# Editing an antibody Fv against a bacterial DUF86 domain-containing protein

Target sequence: MYNRKWKFRVDHILQSIQNIQDYTKSMTFNAFENDRKTVDAVVRNFLIIGEAVKFIPVNVQNRYKDIPWEVMRGMRNVLVHDYDRVKEEVLWETIQLEIQPLIPLLKKILDETDD

Starting Fv, numbered sequentially along each chain: VH: EVQLVESGGGLVQPGGSLRLSCAASGFDIDAYRLHWVRQAPGKGLEWVAYIFPYLGLTDYADSVKGRFTISADTSKNTAYLQMNSLRAEDTAVYYCSRIYLGKDTTELKTYWGQGTLVTVSS VL: DIQMTQSPSSLSASVGDRVTITCRASQAKYINLAWYQQKPGKAPKLLIYAASTLQSGVPSRFSGSGSGTDFTLTISSLQPEDFATYYCQSFGFRRTFGQGTKVEIK

The predicted pose of the binder on its target:
């Protein structure tokens, strides 16, 4: 019962990663940084990711240490509290290098905890 | 145009301290992870620590945790590695390293400084 | 706390040989894996990231494969410039290197 609630949060993270990938597909960085709508949509999805991490139990986070839970929370914190420091290049590098490897790691959480 | 320049290495006695600097140019260190990697003479590469100033994150290898402290001064575009309680096994060339995605390509850009030698010996 | 174990620690091979190097992570979970080449007195050069993505400018004789805990770097036809030490590394948030594999001329 309790595990099912936090597993929905893992699904929310996966959906938000997919949204970010869909929104930025076939873009260059120059196109991305000059497309305010896409930047704002990406920001919204990073906020959803970081918020969802709050509802994943600490023992689950400790079991899956290869997932960068602190990075997800940190990104959300900057985007909420220090938005004057938002840098499209940080968003872009995260999109291109860091979110794609997360997909199989997050799917394994769902597969391995299907009691 | 991207450069990383390490400095502060030298000879120090066991139990001593040194502070290494990594001066960066051509990019803003606030936006990227900077890593310290060391290589003892004739040995393999060993990751030491990273700092990600944008998110305020640091992490350390178990072998140096509690003895080394990584920091950054983003106004000077410089990262630091404070090394305390030095031991003979800390003898190595210390590299500062950055990997990032180029704006116009999917190619990763890899940057390593030239390294700075730390020798811990009586 | 991921440990990366490379095998073999060294090997001797001739030009034209197929060379295979393995890297095993101590935990059963997927990691983002990179392969580096290092020659004496030089900084490491990135060859492969994300387990199988070839870095731009790296010859196609290099390939990477694997997932989970087991990863492989393959050089399909060894060239004189390929005699070097090769490292696997977890890439991204934590960076742990394997101990290296020295590829020597036979």
């Amino acid at each position: 019962m309790y595990n099912r609630k936090w597993k929905f949060r893992v699904d929310h993270i996966l959906q938000s990663i997919q949204n970010i990938q869909d929104y930025t597909k076939s873009m260059t960085f120059n196109a991305f940084e000059n497309d305010r709508k896409t930047v704002d949509a990406v920001v919204r999805n990073f906020l959803i990711i970081g918020e969802a991490v709050k509802f994943i139990p600490v023992n689950v986070q400790n079991r899956y240490k290869d997932i960068p839970w602190e990075v997800m929370r940190g990104m959300r914190n900057v985007l909420v509290h220090d938005y004057d420091r938002v840098k499209e290049e940080v968003l872009w590098e995260t999109i291109q290098l860091e979110i794609q490897p997360l997909i199989p790691l997050l799917k394994k959480i769902l597969d391995e905890t299907d009691d | 145009e991207v450069q990383l320049v390490e400095s502060g290495g030298g000879l120090v006695q066991p139990g001593g301290s040194l502070r290494l600097s990594c001066a960066a140019s051509g990019f803003d260190i606030d936006a990227y992870r900077l890593h310290w990697v060391r290589q003892a003479p004739g040995k393999g590469l060993e990751w030491v620590a990273y700092i990600f100033p944008y998110l305020g994150l640091t992490d350390y290898a178990d072998s140096v945790k509690g003895r080394f402290t990584i920091s950054a001064d983003t106004s000077k575009n410089t990262a630091y590695l404070q090394m305390n309680s030095l031991r003979a096994e800390d003898t190595a060339v210390y590299y500062c390293s950055r990997i990032y995605l180029g704006k116009d390509t999917t190619e990763l850009k890899t940057y390593w400084g030239q390294g700075t030698l730390v020798t811990v010996s009586s | 706390d991921i440990q990366m174990t490379q095998s073999p620690s060294s090997l001797s091979a001739s030009v034209g040989d197929r060379v295979t190097i393995t890297c095993r992570a101590s935990q059963a979970k997927y990691i983002n894996l990179a392969w580096y080449q290092q020659k004496p007195g030089k900084a490491p050069k990135l060859l492969i990231y994300a387990a199988s993505t070839l870095q731009s400018g790296v010859p196609s004789r290099f390939s990477g494969s694997g997932s989970g805990t087991d990863f492989t770097l393959t050089i399909s036809s060894l060239q004189p410039e390929d005699f070097a030490t090769y490292y696997c590394q977890s890439f991204g948030f934590r960076r742990t290197f394997g101990q290296g594999t020295k590829v020597e001329i036979k």

Every structure and binding outcome described here was computed rather than measured.

## Mutant 1: VH R33P and VL F93Y

Predicted binding by the VH R33P, VL F93Y mutant resembled that of the starting design, which remained the running best. Proline removed the salt bridge from VH Arg33 to target Glu98. VL Tyr93 kept phenylalanine's packing against target Pro68 and added Val71 and Glu98, so loss and gain may have cancelled.

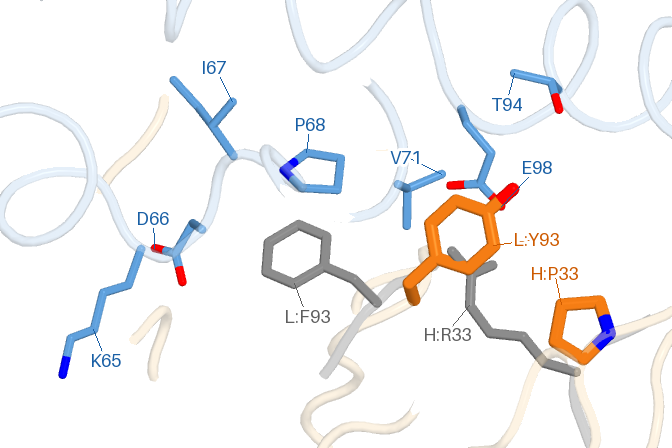
VH R33P and VL F93Y near target Pro68, Val71 and Glu98, with old side chains gray, new ones orange and target residues blue. In every panel, a dashed line is a polar contact in that particular model; a bond that most other predictions lack is treated as absent in the text.

## Mutant 2: VH Y54H, VH L108G and VL Y30R

Introducing VH Y54H, VH L108G and VL Y30R lowered predicted binding sharply. No reliable complex emerged. VH Tyr54 had lain against target Val78, Arg85, Lys87 and Val90, VH Leu108 against Leu97, and VL Tyr30 against Pro101, Pro104 and Leu105. Stripping nonpolar surface from all these patches was plausibly too costly.

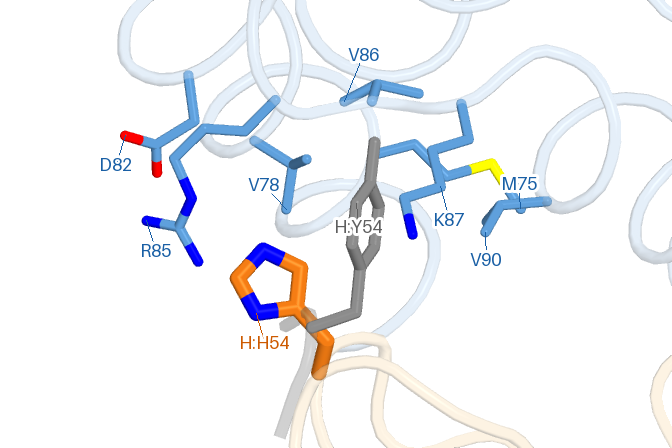
VH Y54H near target Val78, Arg85, Lys87 and Val90.

## Mutant 3: VH Y54L and K103R

Together, VH Y54L and K103R strengthened the predicted interaction and became the running best. In CDR-H2, Leu54 still packed against target Val78 and Arg85, though without tyrosine's hydrogen bonds. In CDR-H3, Arg103 retained lysine's contact with target Phe29 and added a salt bridge to Glu33, perhaps through its longer reach.

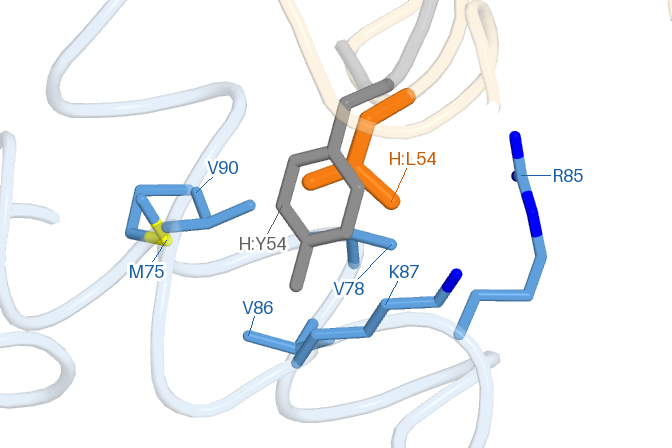
VH Y54L near target Val78, Arg85 and Val90.

## Mutant 4: VH L55F, VH L101V and VL K29I

With VH L55F, VH L101V and VL K29I, predicted binding trailed that of the running best. VH Phe55 traded target Val71 for Met75, and VH Val101 lacked leucine's backbone hydrogen bond to Glu93. Uncharged VL Ile29 gave up lysine's salt bridge to target Asp66. Any of these losses could have contributed.

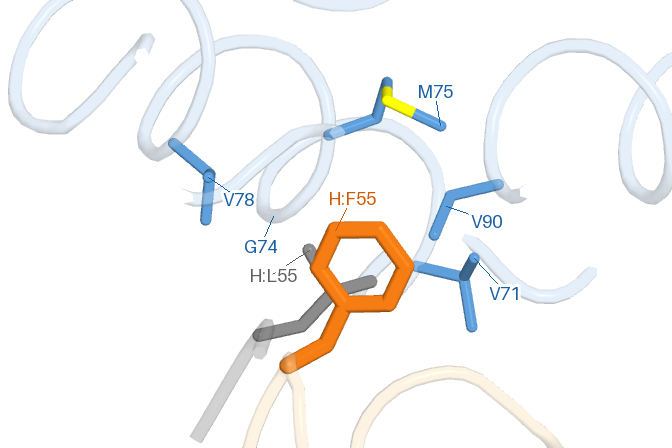
VH L55F near target Val71, Gly74, Met75 and Val78.

## Mutant 5: VH L101S and R103L

Introducing VH L101S and R103L greatly lowered predicted binding. The Fv could not be placed with confidence. Serine offered little to replace the packing of VH Leu101 on target Gln96, and VH Leu103 had no charge to pair with target Glu33.

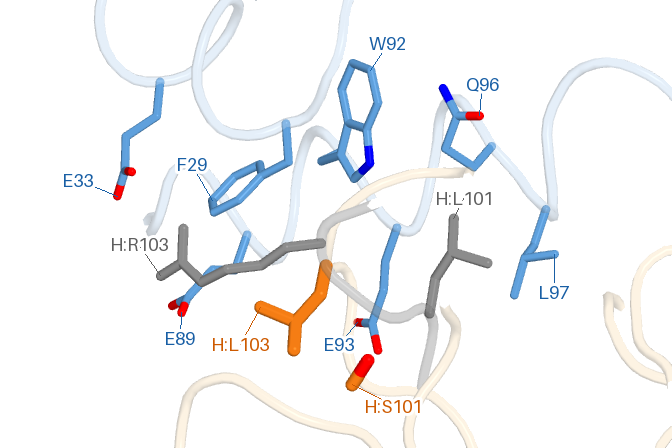
VH L101S and R103L near target Phe29, Glu33, Glu93 and Gln96.

## Mutant 6: VH L108F and VL K29H

The pairing of VH L108F with VL K29H weakened the modelled interaction. VH Phe108 packed on target Leu97 as leucine had. VL His29, shorter than lysine and mostly neutral, lost both the salt bridge to target Asp66 and the packing on Leu105, making it the likelier cause.

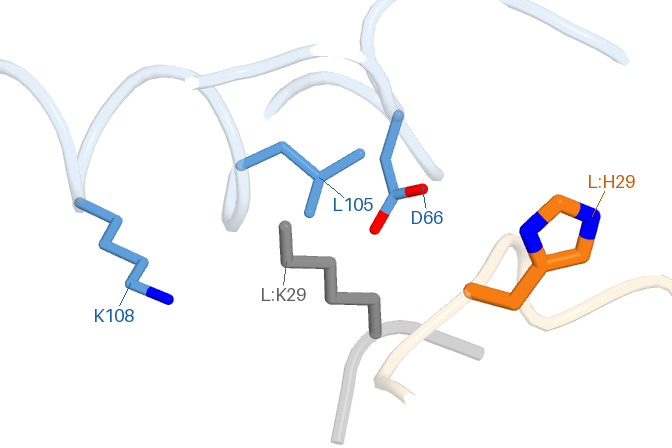
VL K29H near target Asp66, Leu105 and Lys108.

## Mutant 7: VH R33N and R98S

Binding by the VH R33N, R98S mutant was predicted to fall far below that of the running best. Its position on the target was uncertain. The arginines had formed salt bridges to target Glu98 and Glu93, respectively. Since mutant 1 tolerated losing VH Arg33, the damage may have come from losing VH Arg98 or both together.

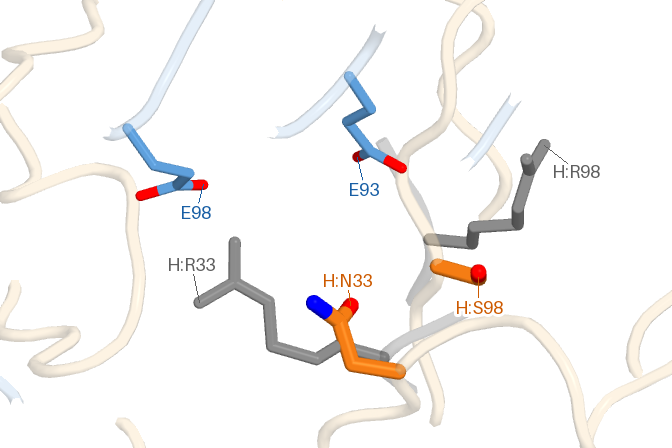
VH R33N and R98S near target Glu93 and Glu98.

## Mutant 8: VH Y100T and L108K

Introducing VH Y100T and L108K cut predicted binding steeply. No dependable model of the complex resulted. VH Tyr100 had only grazed target Glu93, whereas VH Leu108 had packed against Leu97. A charge probably suited that hydrophobic contact poorly, although threonine might also have disturbed the loop.

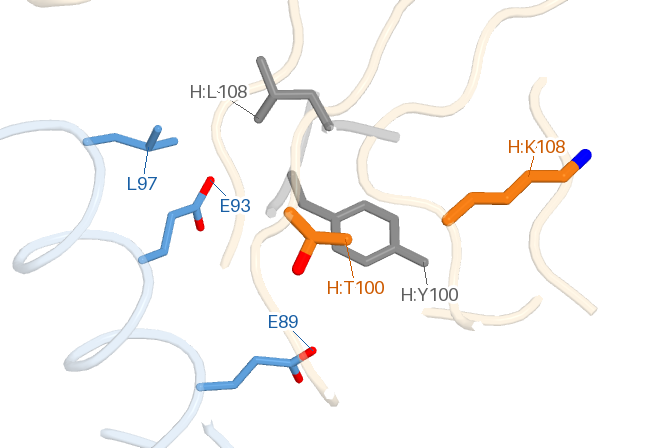
VH Y100T and L108K near target Glu89, Glu93 and Leu97.

## Mutant 9: VH R103W and VL I31H

Combined, VH R103W and VL I31H severely weakened the predicted interaction. The binding orientation was again unresolved. Tryptophan could not reproduce the salt bridge from VH Arg103 to target Glu33, while histidine put a polar ring where VL Ile31 had packed on target Gln100.

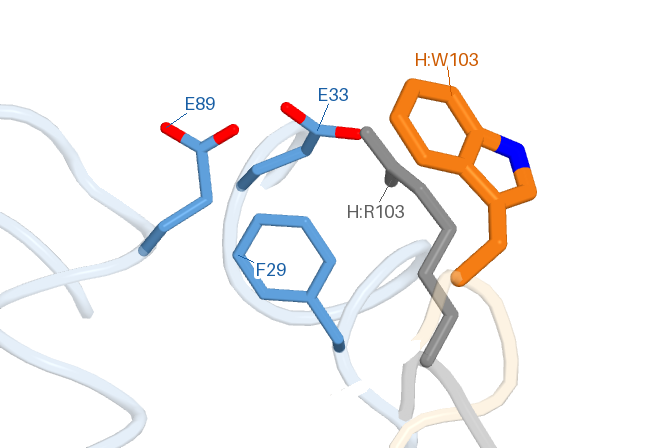
VH R103W near target Phe29, Glu33 and Glu89.

## Mutant 10: VH L54K and L57Y

For VH L54K with L57Y, predicted binding lagged far behind that of the running best. No convincing arrangement appeared. VH Leu54 had packed on target Val78 and Arg85, where lysine risked charge repulsion. VH Leu57 had rested on target Glu70 and Val71, where tyrosine may have been too bulky.

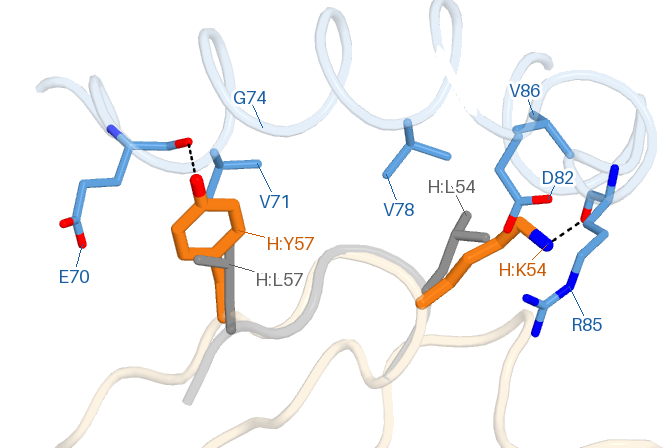
VH L54K and L57Y near target Glu70, Val71, Val78 and Arg85.

## Mutant 11: VH L55M, VH L57A and VL I31T

Introducing VH L55M, VH L57A and VL I31T raised predicted binding greatly, giving a new running best. Flexible VH Met55 kept leucine's contacts with target Val71, Gly74 and Val78 and added Met75. VH Ala57 still packed on target Glu70 and Val71, while VL Thr31 only brushed Gln100.

Nearby, VH Tyr50 and Phe52 now reached target Val71, and VH Thr58 gained a backbone hydrogen bond to Glu70. The small alanine may have let CDR-H2 settle closer, although no edit was tested alone.

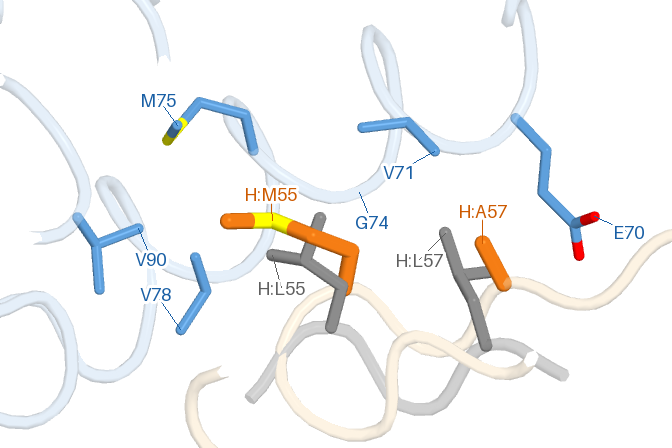
VH L55M and L57A near target Glu70, Val71, Gly74, Met75 and Val78.

## Mutant 12: VH D30T and A57I

Jointly, VH D30T and A57I made the predicted interaction much weaker. VH Thr30 lost aspartate's salt bridge to target Arg85. VH Ile57 kept alanine's contacts, but VH Tyr50 and Phe52 left target Val71, suggesting that the branched side chain propped the loop away.

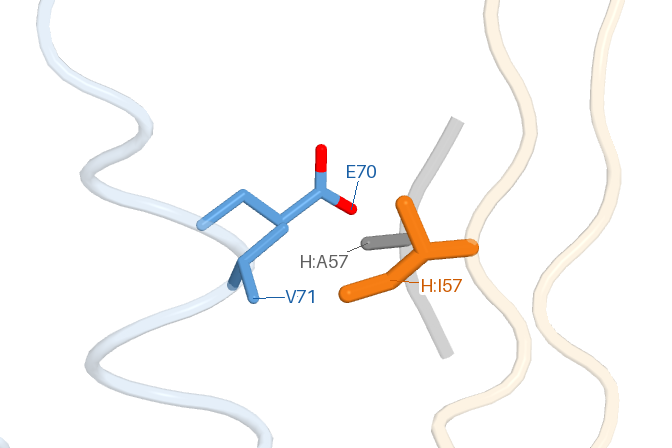
VH A57I near target Glu70 and Val71.

## Mutant 13: VH A57R and Y100F

Binding by the VH A57R, Y100F mutant was predicted to trail the running best by a wide margin. VH Phe100 remained peripheral, like the tyrosine. Despite its complementary charge, VH Arg57 scarcely met target Glu70, and the contacts gained by VH Tyr50, Phe52 and Thr58 disappeared. Bulk at VH position 57 again seemed the likely problem.

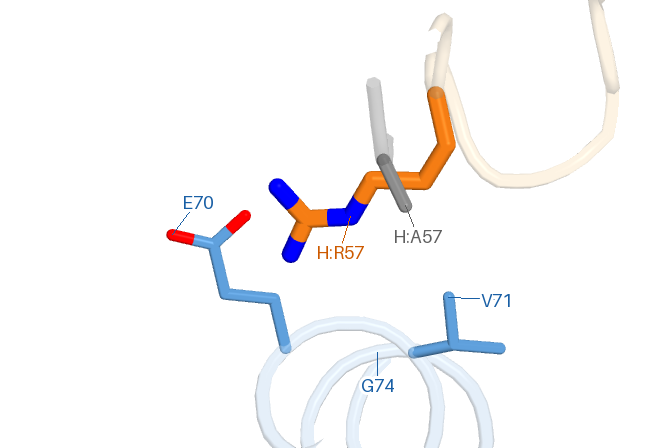
VH A57R near target Glu70, Val71 and Gly74.

## Mutant 14: VH A31D and Y100H

Introducing VH A31D and Y100H raised predicted binding, and both edits were kept. VH Ala31 had only skimmed target Val90; aspartate packed against Val90 and Lys87 and formed a salt bridge with that lysine. VH His100 stayed marginal, while VH Arg103 gained a bridge to target Glu89. The added charge pairs plausibly outweighed losses such as the hydrogen bond from VH Tyr32 to target Glu89.

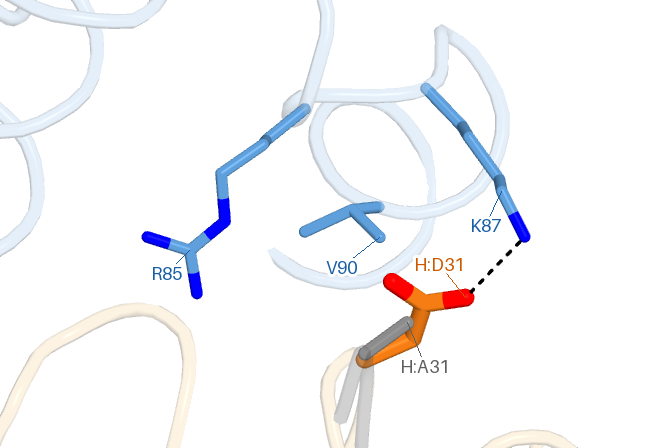
VH A31D near target Arg85, Lys87 and Val90.

## What the predictions favored

Mutant 14 was the overall best, with far better predicted binding than the start. It carried VH A31D, Y54L, L55M, L57A, Y100H and K103R, plus VL I31T.

Final sequence: VH: EVQLVESGGGLVQPGGSLRLSCAASGFDIDDYRLHWVRQAPGKGLEWVAYIFPLMGATDYADSVKGRFTISADTSKNTAYLQMNSLRAEDTAVYYCSRIHLGRDTTELKTYWGQGTLVTVSS VL: DIQMTQSPSSLSASVGDRVTITCRASQAKYTNLAWYQQKPGKAPKLLIYAASTLQSGVPSRFSGSGSGTDFTLTISSLQPEDFATYYCQSFGFRRTFGQGTKVEIK

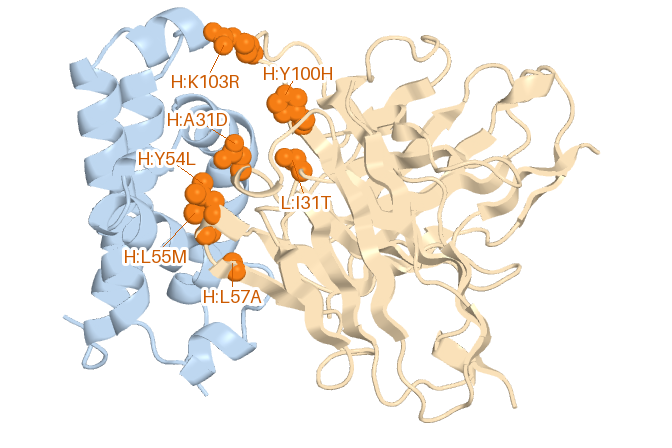
The final complex, with the target pale blue, the binder pale orange and side chains that differ from the start as orange spheres.

The predictions favored close nonpolar packing around target Val71, Met75 and Val90, supplied by leucine at VH 54, methionine at VH 55 and aromatic rings at VH 50 and 52, with a small residue at VH 57. Leucines at VH 101 and 108 covered target Leu97, and VL Phe93 covered Pro68.

Around this packing, the models favored complementary charges: aspartates at VH 30 and 31 for target Arg85 and Lys87, and arginine at VH 103 for Glu33 and Glu89. Because edits came in groups, the cautions remained inferences: avoid bulk at VH 57, positive charge at VH 54 or 108, and removal of VL Lys29, VH Arg103 or the VH Arg33 and Arg98 pair.